Fitting an antibody to the charged surface of YtxJ

How does an antibody hold a surface where oily side chains lie among charged ones? On YtxJ, a bacillithiol system redox-active protein from Bacteroidota, the site is a helical stretch that mixes hydrophobic and acidic residues, with lysine and arginine nearby. Covering it means displacing water from both kinds of group.

Every structure and binding outcome here comes from computation, and none from experiment. The binder is an antibody Fv, numbered sequentially along each chain.

The target sequence is MGWFKKSTSSDERQSINWRVLKDMEGLDMYNDLSFETPVVFFKHSTRCSISSMAKDRLERDWAYEKEEVIPVYLDLITYRDISNKLSELYGIDHESPQILLVKNGKCIHTSSHSSIDPKKLSLHIG

The starting design is VH: EVQLVQSGAEVKKPGASVKVSCKASGYTFTLFAMHWVRQAPGQGLEWIGGIRPRIGKTFYRRKFQGRVTMTADTSTSTVYMELSSLRSEDTAVYYCARLSPYQPALGYWGQGTLVTVSS VL: DVQVTQSPSSLSASVGDRVTITCRSSESVYPEFLFNSISWYLHKPGKAPQLLIYETDELESGVPDRFSGSGSGTDFTLTISSLQPEDFATYYCQQTYYYTSTFGQGTKVEIK

A model of the two together, with the target as the first chain:
């Protein structure tokens, strides 16, 4: 199944609506947004097959509306300083690939490598 | 249920200052930036700046740097905008506005405050 | 500062007409970057502005679906598919860049 065009927030069968994180001001703004809607930061290495498989699983199995969680993509190869800041800000040791589920400015769930599974997010965002 | 209620109309002379208030209710005040937008007679909407109430960080349009001061009082859930060295072209309706949830568009607006600058 | 230009500055139309308003930004907009986005507002005299469209083409809750947005890069469009009497207003595009914002000069839509 190929990549579909972006669609409305009510079309959960399309693809995940990745937002990008590319600077420190953006990180600060996503942290603020986490007080209204949980934010999932996905740290991805473009040079790693495990990262590619994790990205594919997130995209394939994503079933959340925009009001439930905001998916944020970080290219950790290009933006190593931001990847380091995520570890510092939330107190989570760096892994690649890795997700950090942030709610109210705090990381409430993290998983890495083959453990990354979008279905597990529902245990924490309810 | 989000409500932004602004202070009443003001009449000022050139060179004076004006301070407009915006009292927020229906949400956690410290979580959202508050913006200020004005409309002069016969003109369009003009963004002035904004403030993040939690940390007091302000962002001003370059045109207003040095003349505008925005402050927040978290105990009363109120944002203030003070504009100094008033000129006749500062005559306008001033609006406070808050971001919509999860995105940086202005979904909630105050009723507006007319500020008139005349001799 | 980001610059935003609207066209036309005014127009007259009849109820039922299709109306199109354009917006050009000095900075490119990318859909995946939430903090650089285009929004559209309706503003009537004596009323506060009302958000219609955010993120280029997303309809704000409670806004009729005769309103739609489109565009990419630097060129954006608001469309009203069938103009209604209550759509007499001035319309503004806005570009947001992080915490800062710029409005277009506005487009006044008058009903014949």
């Amino acid at each position: 199944m190929g990549w579909f065009k972006k669609s409305t927030s009510s079309d959960e069968r399309q693809s995940i609506n990745w937002r990008v994180l590319k600077d420190m001001e953006g990180l600060d703004m996503y942290n603020d947004l986490s007080f209204e809607t949980p934010v999932v930061f996905f740290k991805h290495s473009t040079r790693c097959s495990i990262s590619s498989m994790a990205k594919d699983r997130l995209e394939r199995d994503w079933a959340y509306e925009k009001e439930e969680v905001i998916p944020v993509y970080l290219d950790l190869i290009t933006y190593r300083d931001i990847s380091n800041k995520l570890s510092e800000l939330y107190g989570i040791d760096h892994e690649s690939p890795q997700i950090l589920l942030v709610k109210n400015g705090k990381c409430i769930h993290t998983s890495s490598h083959s453990s990354i599974d979008p279905k597990k997010l529902s245990l924490h965002i309810g | 249920e989000v409500q932004l209620v602004q202070s009443g109309a003001e009449v000022k002379k050139p060179g004076a200052s004006v301070k407009v208030s915006c009292k927020a209710s229906g949400y956690t005040f410290t979580l959202f930036a508050m913006h200020w937008v004005r409309q002069a007679p016969g003109q369009g909407l003009e963004w002035i700046g904004g403030i993040r109430p939690r940390i007091g960080k302000t962002f001003y349009r370059r045109k207003f740097q040095g003349r505008v001061t925005m402050t927040a009082d978290t105990s009363t859930s109120t944002v203030y905008m003070e504009l100094s060295s008033l000129r006749s072209e500062d005559t306008a309706v001033y609006y406070c506005a808050r971001l919509s949830p999860y995105q940086p568009a202005l979904g909630y607006w105050g009723q507006g405050t007319l500020v008139t600058v005349s001799s | 500062d980001v610059q935003v230009t609207q066209s036309p500055s005014s127009l007259s139309a009849s109820v039922g007409d299709r109306v199109t308003i354009t917006c050009r930004s000095s900075e490119s907009v990318y859909p995946e970057f939430l903090f650089n986005s285009i929004s559209w507002y309706l503003h009537k005299p004596g009323k506060a502005p009302q958000l219609l469209i955010y993120e280029t083409d997303e309809l704000e809750s409670g806004v009729p679906d005769r309103f739609s947005g489109s565009g990419s890069g630097t060129d954006f469009t608001l469309t009203i598919s069938s103009l209604q009497p209550e759509d007499f207003a001035t319309y503004y595009c806005q570009q947001t860049y992080y915490y800062t914002s710029t409005f277009g000069q506005g487009t006044k839509v008058e009903i014949k």

Is it true or false that light-chain F35->V would cost the antibody some binding? True, and the predicted loss is large. In the starting design, this CDR-L1 phenylalanine rests against target G26, M29, Y30 and L33. With valine, the antibody cannot be placed reliably on the target. The short, branched side chain probably cannot cover the patch that the ring spans.

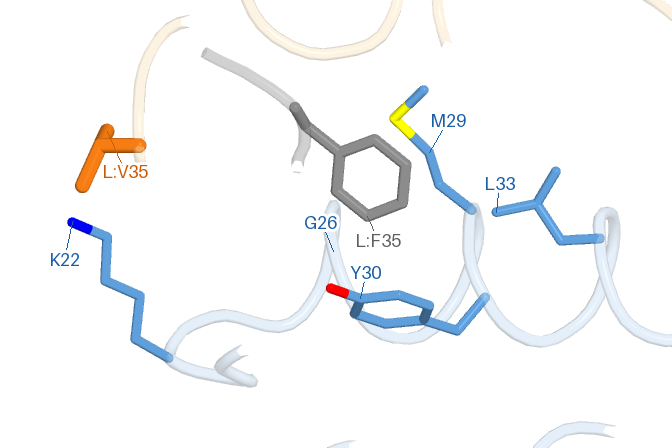
Light-chain F35->V, laid onto the earlier design's pose near target M29, Y30 and L33, with the old side chain gray, the new one orange and target residues blue. Only one of the repeated predictions is pictured each time, with dashes for its possible hydrogen bonds; the discussion ignores those that don't recur across predictions.

Does light-chain Y99->M impair binding? Yes, predicted binding is weaker. This CDR-L3 tyrosine lies against target M29 and hydrogen-bonds to target D32. The variant's placement is uncertain, but methionine offers neither a ring nor a hydroxyl, which may explain the loss.

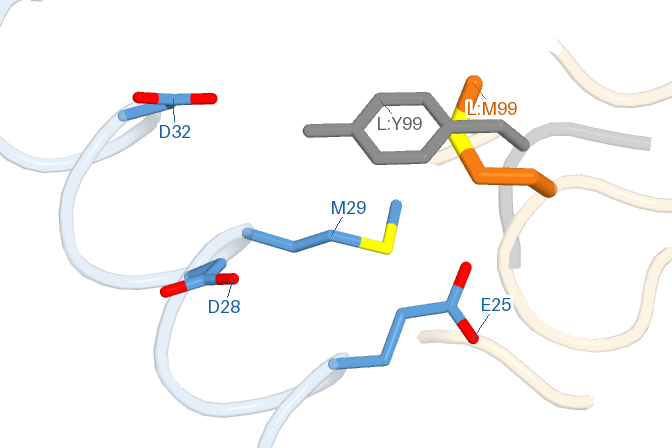
Light-chain Y99->M beside target E25, D28, M29 and D32.

What does heavy-chain L31->K do to binding? It greatly enhances predicted binding and is carried forward. The CDR-H1 leucine sits against target F35, whereas lysine only grazes target F35 and E36. Elsewhere, heavy-chain K57 gains a salt bridge to target D28, heavy-chain R52 meets target D32, and light-chain Y30 meets target V20, while light-chain F35 leaves target G26. A positive charge may suit this acidic neighborhood, though lysine's own contacts hardly explain so large a gain.

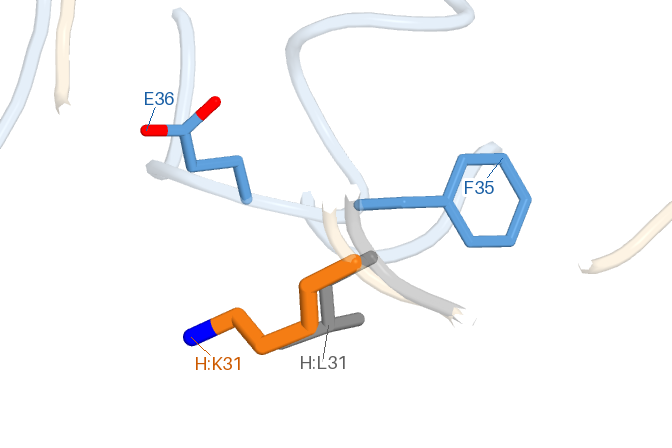
Heavy-chain L31->K near target F35 and E36, with the old binder laid onto the new pose.

Would light-chain Y98->H hurt the antibody's grip? Yes, it is expected to weaken it severely. The CDR-L3 tyrosine hydrogen-bonds to target D23 and nestles against target D23, E25 and M29. No dependable arrangement emerges with histidine, whose smaller, more polar ring may be unable to do both jobs.

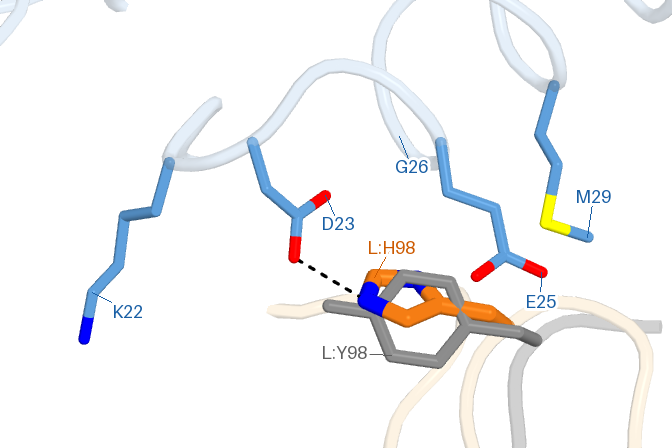
Light-chain Y98->H among target D23, E25 and M29.

Is it true that the gentler light-chain Y98->F also costs binding? It is, and computed binding again falls far below that of the best design so far. Phenylalanine keeps the ring and lacks only the hydroxyl. That points to the hydrogen bond with target D23 as important, although there is no trustworthy structure of the variant to confirm it.

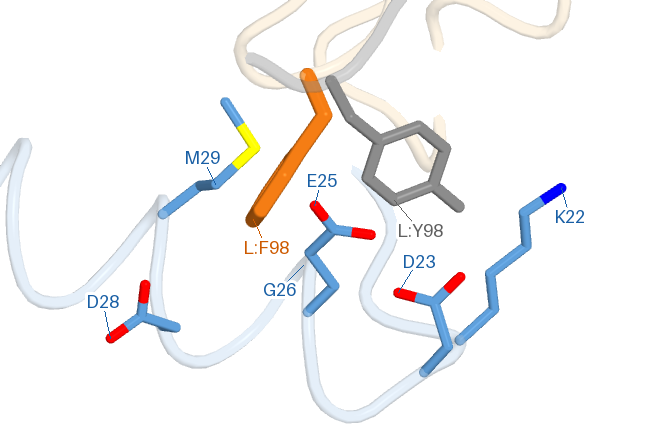
Light-chain Y98->F, laid onto the earlier design's pose, near target D23, E25 and M29.

Do heavy-chain K57->R and light-chain E55->K together impair binding? Yes, predicted binding drops sharply. Heavy-chain K57, in CDR-H2, forms salt bridges with target D28 and D32, and light-chain E55, in CDR-L2, forms one with target R19. The charge reversal is the likelier cause, but the variant cannot be positioned with confidence, and this trial does not separate the replacements.

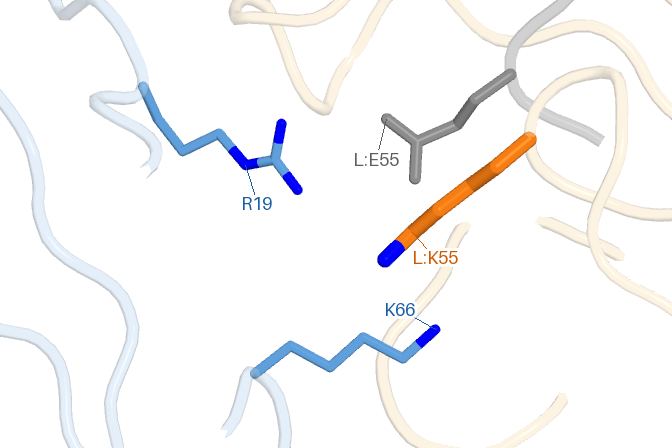
Light-chain E55->K beside target R19 and K66.

What does light-chain E55->R do on its own? It greatly impairs modelled binding. The salt bridge with target R19 gives way to two positive charges close together. Heavy-chain K57 also loses its bridge to target D28, and light-chain Y30 comes away from target V20 and K22. Trading attraction for repulsion would account for both the lysine and arginine results here.

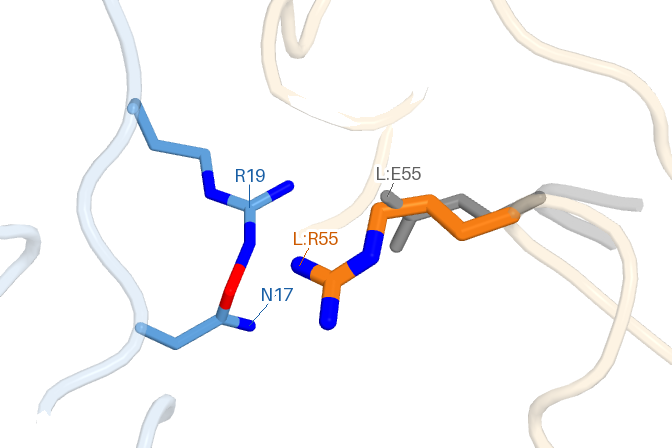
Light-chain E55->R beside target N17 and R19.

Would heavy-chain F32->H with light-chain Y30->D loosen the grip? No, the pair improves predicted binding, and both replacements are kept. In CDR-H1, histidine only brushes target E36, where phenylalanine makes fuller contact. In CDR-L1, aspartate trades tyrosine's packing against target V20 and K22 for a salt bridge with that lysine. Heavy-chain I55 also settles against target D32 and F35, while the losses include heavy-chain K57's bridge to target D28 and light-chain P31's backbone hydrogen bond to target R19. The new charge pair plausibly helps, but neither replacement is tested alone.

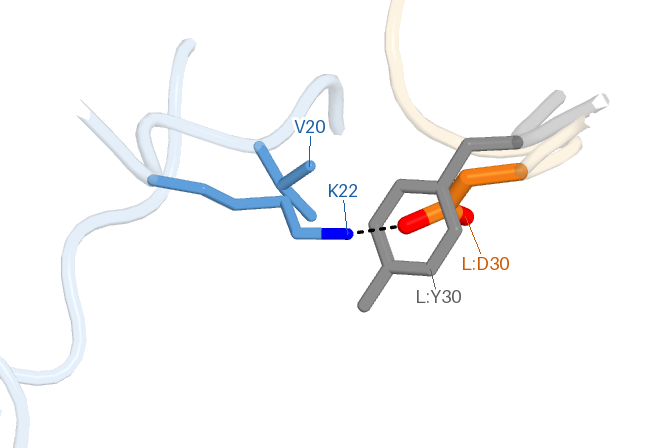
Light-chain Y30->D beside target V20 and K22.

Is it true or false that light-chain F35->W sacrifices binding? True, by a wide predicted margin. Phenylalanine touches target M29, Y30 and L33, while tryptophan keeps only the methionine, and neighboring light-chain F33 loses target G26. Taken with valine, this suggests that the patch needs a particular shape, which extra bulk does not supply.

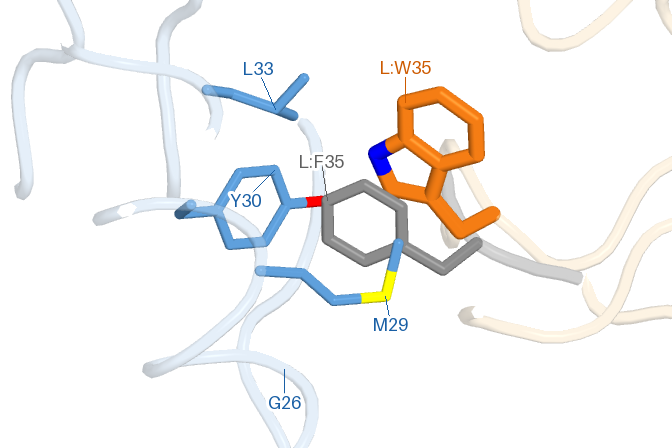
Light-chain F35->W with target G26, M29, Y30 and L33.

Does combining heavy-chain K31->H with light-chain F35->W impair binding? Yes, computed binding is much weaker. The pair removes a lysine at the fringe of target E36 and the phenylalanine lying on target M29, Y30 and L33, and yields no reliable complex. Tryptophan alone already does great harm, so histidine's effect cannot be read.

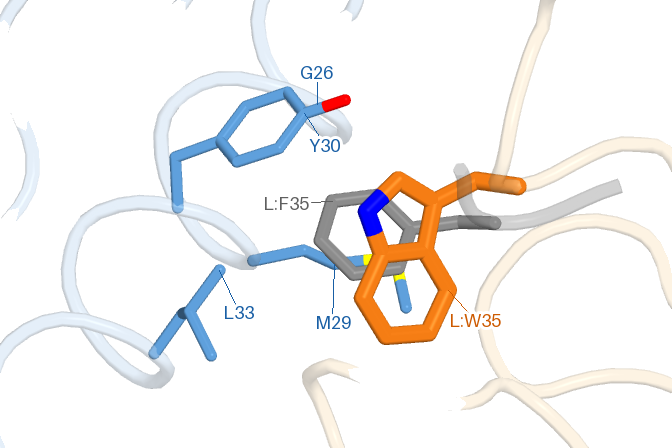
Light-chain F35->W in the paired variant, near target G26, M29, Y30 and L33.

How does heavy-chain R54->A affect binding? It enhances predicted binding and joins the best design so far. Arginine and alanine both touch target F35 from this CDR-H2 position, so the contacts do not explain the gain. Perhaps alanine provides the contact without the cost of confining a long, charged side chain.

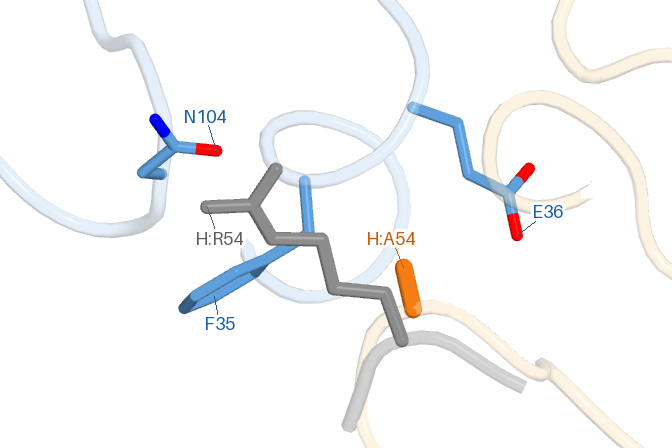
Heavy-chain R54->A near target F35, E36 and N104.

Would light-chain F33->D weaken the antibody's hold? No, predicted binding stays about level, and the replacement is not kept. The CDR-L1 ring rests on target G26 and Y30, whereas aspartate finds no lasting partner. Light-chain E32 gains a salt bridge to target K22, and light-chain Y98 loses its packing against target D23. These changes may roughly cancel.

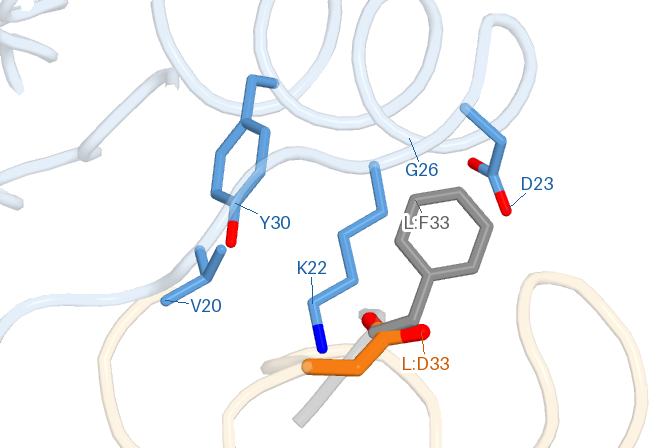
Light-chain F33->D near target K22, G26 and Y30.

Is it true that heavy-chain A54->I costs binding? No, modelled binding is retained, and with no clear gain alanine stays. Isoleucine touches target F35 just as alanine does, so added hydrophobic bulk seems to bring little here.

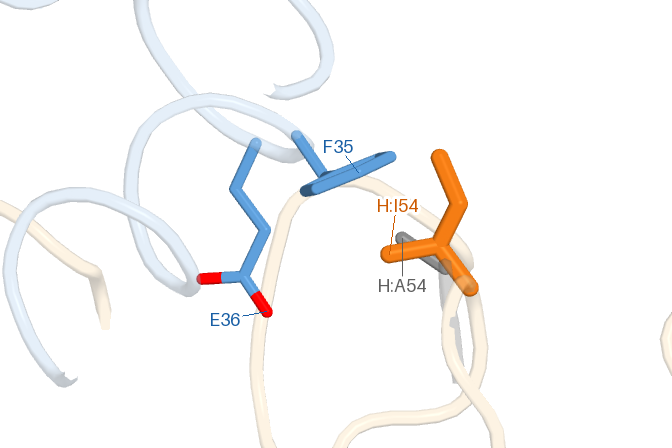
Heavy-chain A54->I beside target F35 and E36.

Do heavy-chain I55->E and light-chain Y99->R impair binding? Yes, the pair is predicted to bind less well. Arginine keeps tyrosine's contact with target M29 and exchanges its hydrogen bond for salt bridges to target D28 and D32. In CDR-H2, however, isoleucine's packing on target D32 and F35 gives way to a negative charge beside that aspartate. Among other shifts, heavy-chain R52 loses a salt bridge to target E36, while heavy-chain Y102 gains a backbone hydrogen bond to it. Repulsion may outweigh the new bridges, though losing the tyrosine could also contribute.

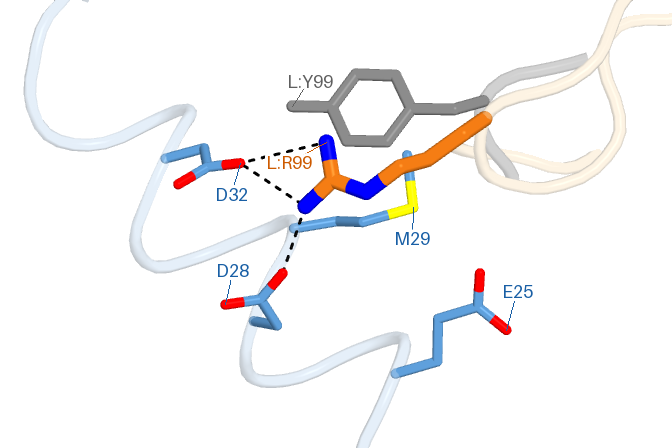
Light-chain Y99->R among target E25, D28, M29 and D32.

What does heavy-chain P101->V do to binding? It leaves predicted binding essentially unchanged, so proline remains. This CDR-H3 proline lies against target L33, E36 and T37, and valine touches only the leucine. The other contacts apparently add little, or their loss is offset.

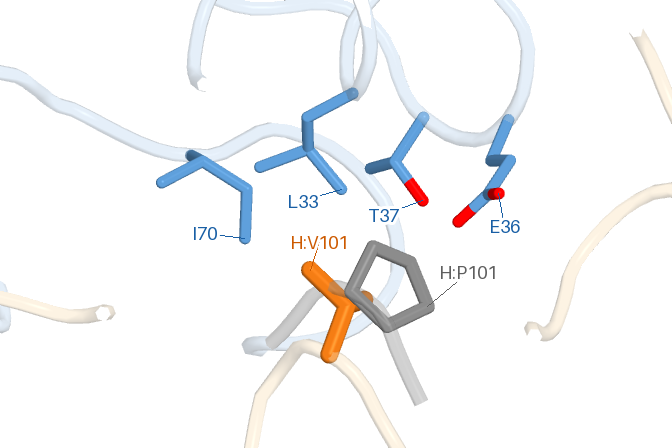
Heavy-chain P101->V near target L33, E36, T37 and I70.

Would light-chain F35->I with light-chain Y54->E hurt the grip? Yes, a large loss is predicted. Isoleucine keeps target M29 but misses target Y30 and L33. The framework tyrosine hydrogen-bonds to target K66, yet glutamate makes no stable contact despite its complementary charge. Light-chain E55 also loses its bridge to target R19, and light-chain L34 leaves target Y30. Either replacement, or both, could be responsible.

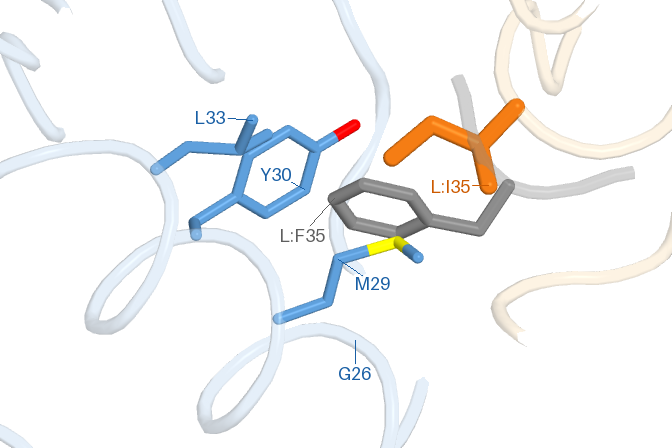
Light-chain F35->I with target G26, M29, Y30 and L33.

The best design overall carries heavy-chain L31->K, F32->H and R54->A with light-chain Y30->D, and is predicted to bind far better than the start. Its sequence is VH: EVQLVQSGAEVKKPGASVKVSCKASGYTFTKHAMHWVRQAPGQGLEWIGGIRPAIGKTFYRRKFQGRVTMTADTSTSTVYMELSSLRSEDTAVYYCARLSPYQPALGYWGQGTLVTVSS VL: DVQVTQSPSSLSASVGDRVTITCRSSESVDPEFLFNSISWYLHKPGKAPQLLIYETDELESGVPDRFSGSGSGTDFTLTISSLQPEDFATYYCQQTYYYTSTFGQGTKVEIK

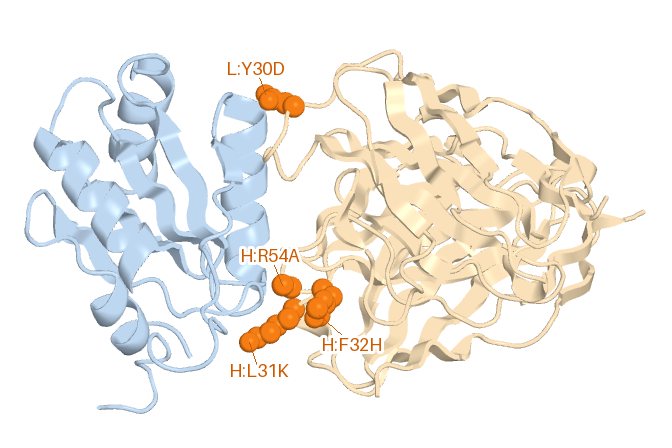
The whole final complex, with the target pale blue, the binder pale orange and the side chains that differ from the start as orange spheres.

So what does this target want from a binder? The predictions favor light-chain aromatics gathered around target M29: phenylalanine at 35 for the hydrophobic patch, and tyrosines at 98 and 99 for hydrogen bonds to target D23 and D32. Around them, they favor complementary charges, with light-chain E55 facing target R19 and heavy-chain lysine rather than leucine at 31, near the acidic helix. Light-chain D30 pairs with target K22, and heavy-chain R52 and K57 with target E36 and D32, though no trial isolates those bridges.

At heavy-chain 54, alanine or isoleucine is preferred to arginine, while heavy-chain 101 tolerates valine and light-chain 33 tolerates aspartate. The predictions argue against resizing light-chain F35, removing the hydroxyl of light-chain Y98, placing a positive charge beside target R19 and, less certainly, placing a negative one beside target D32.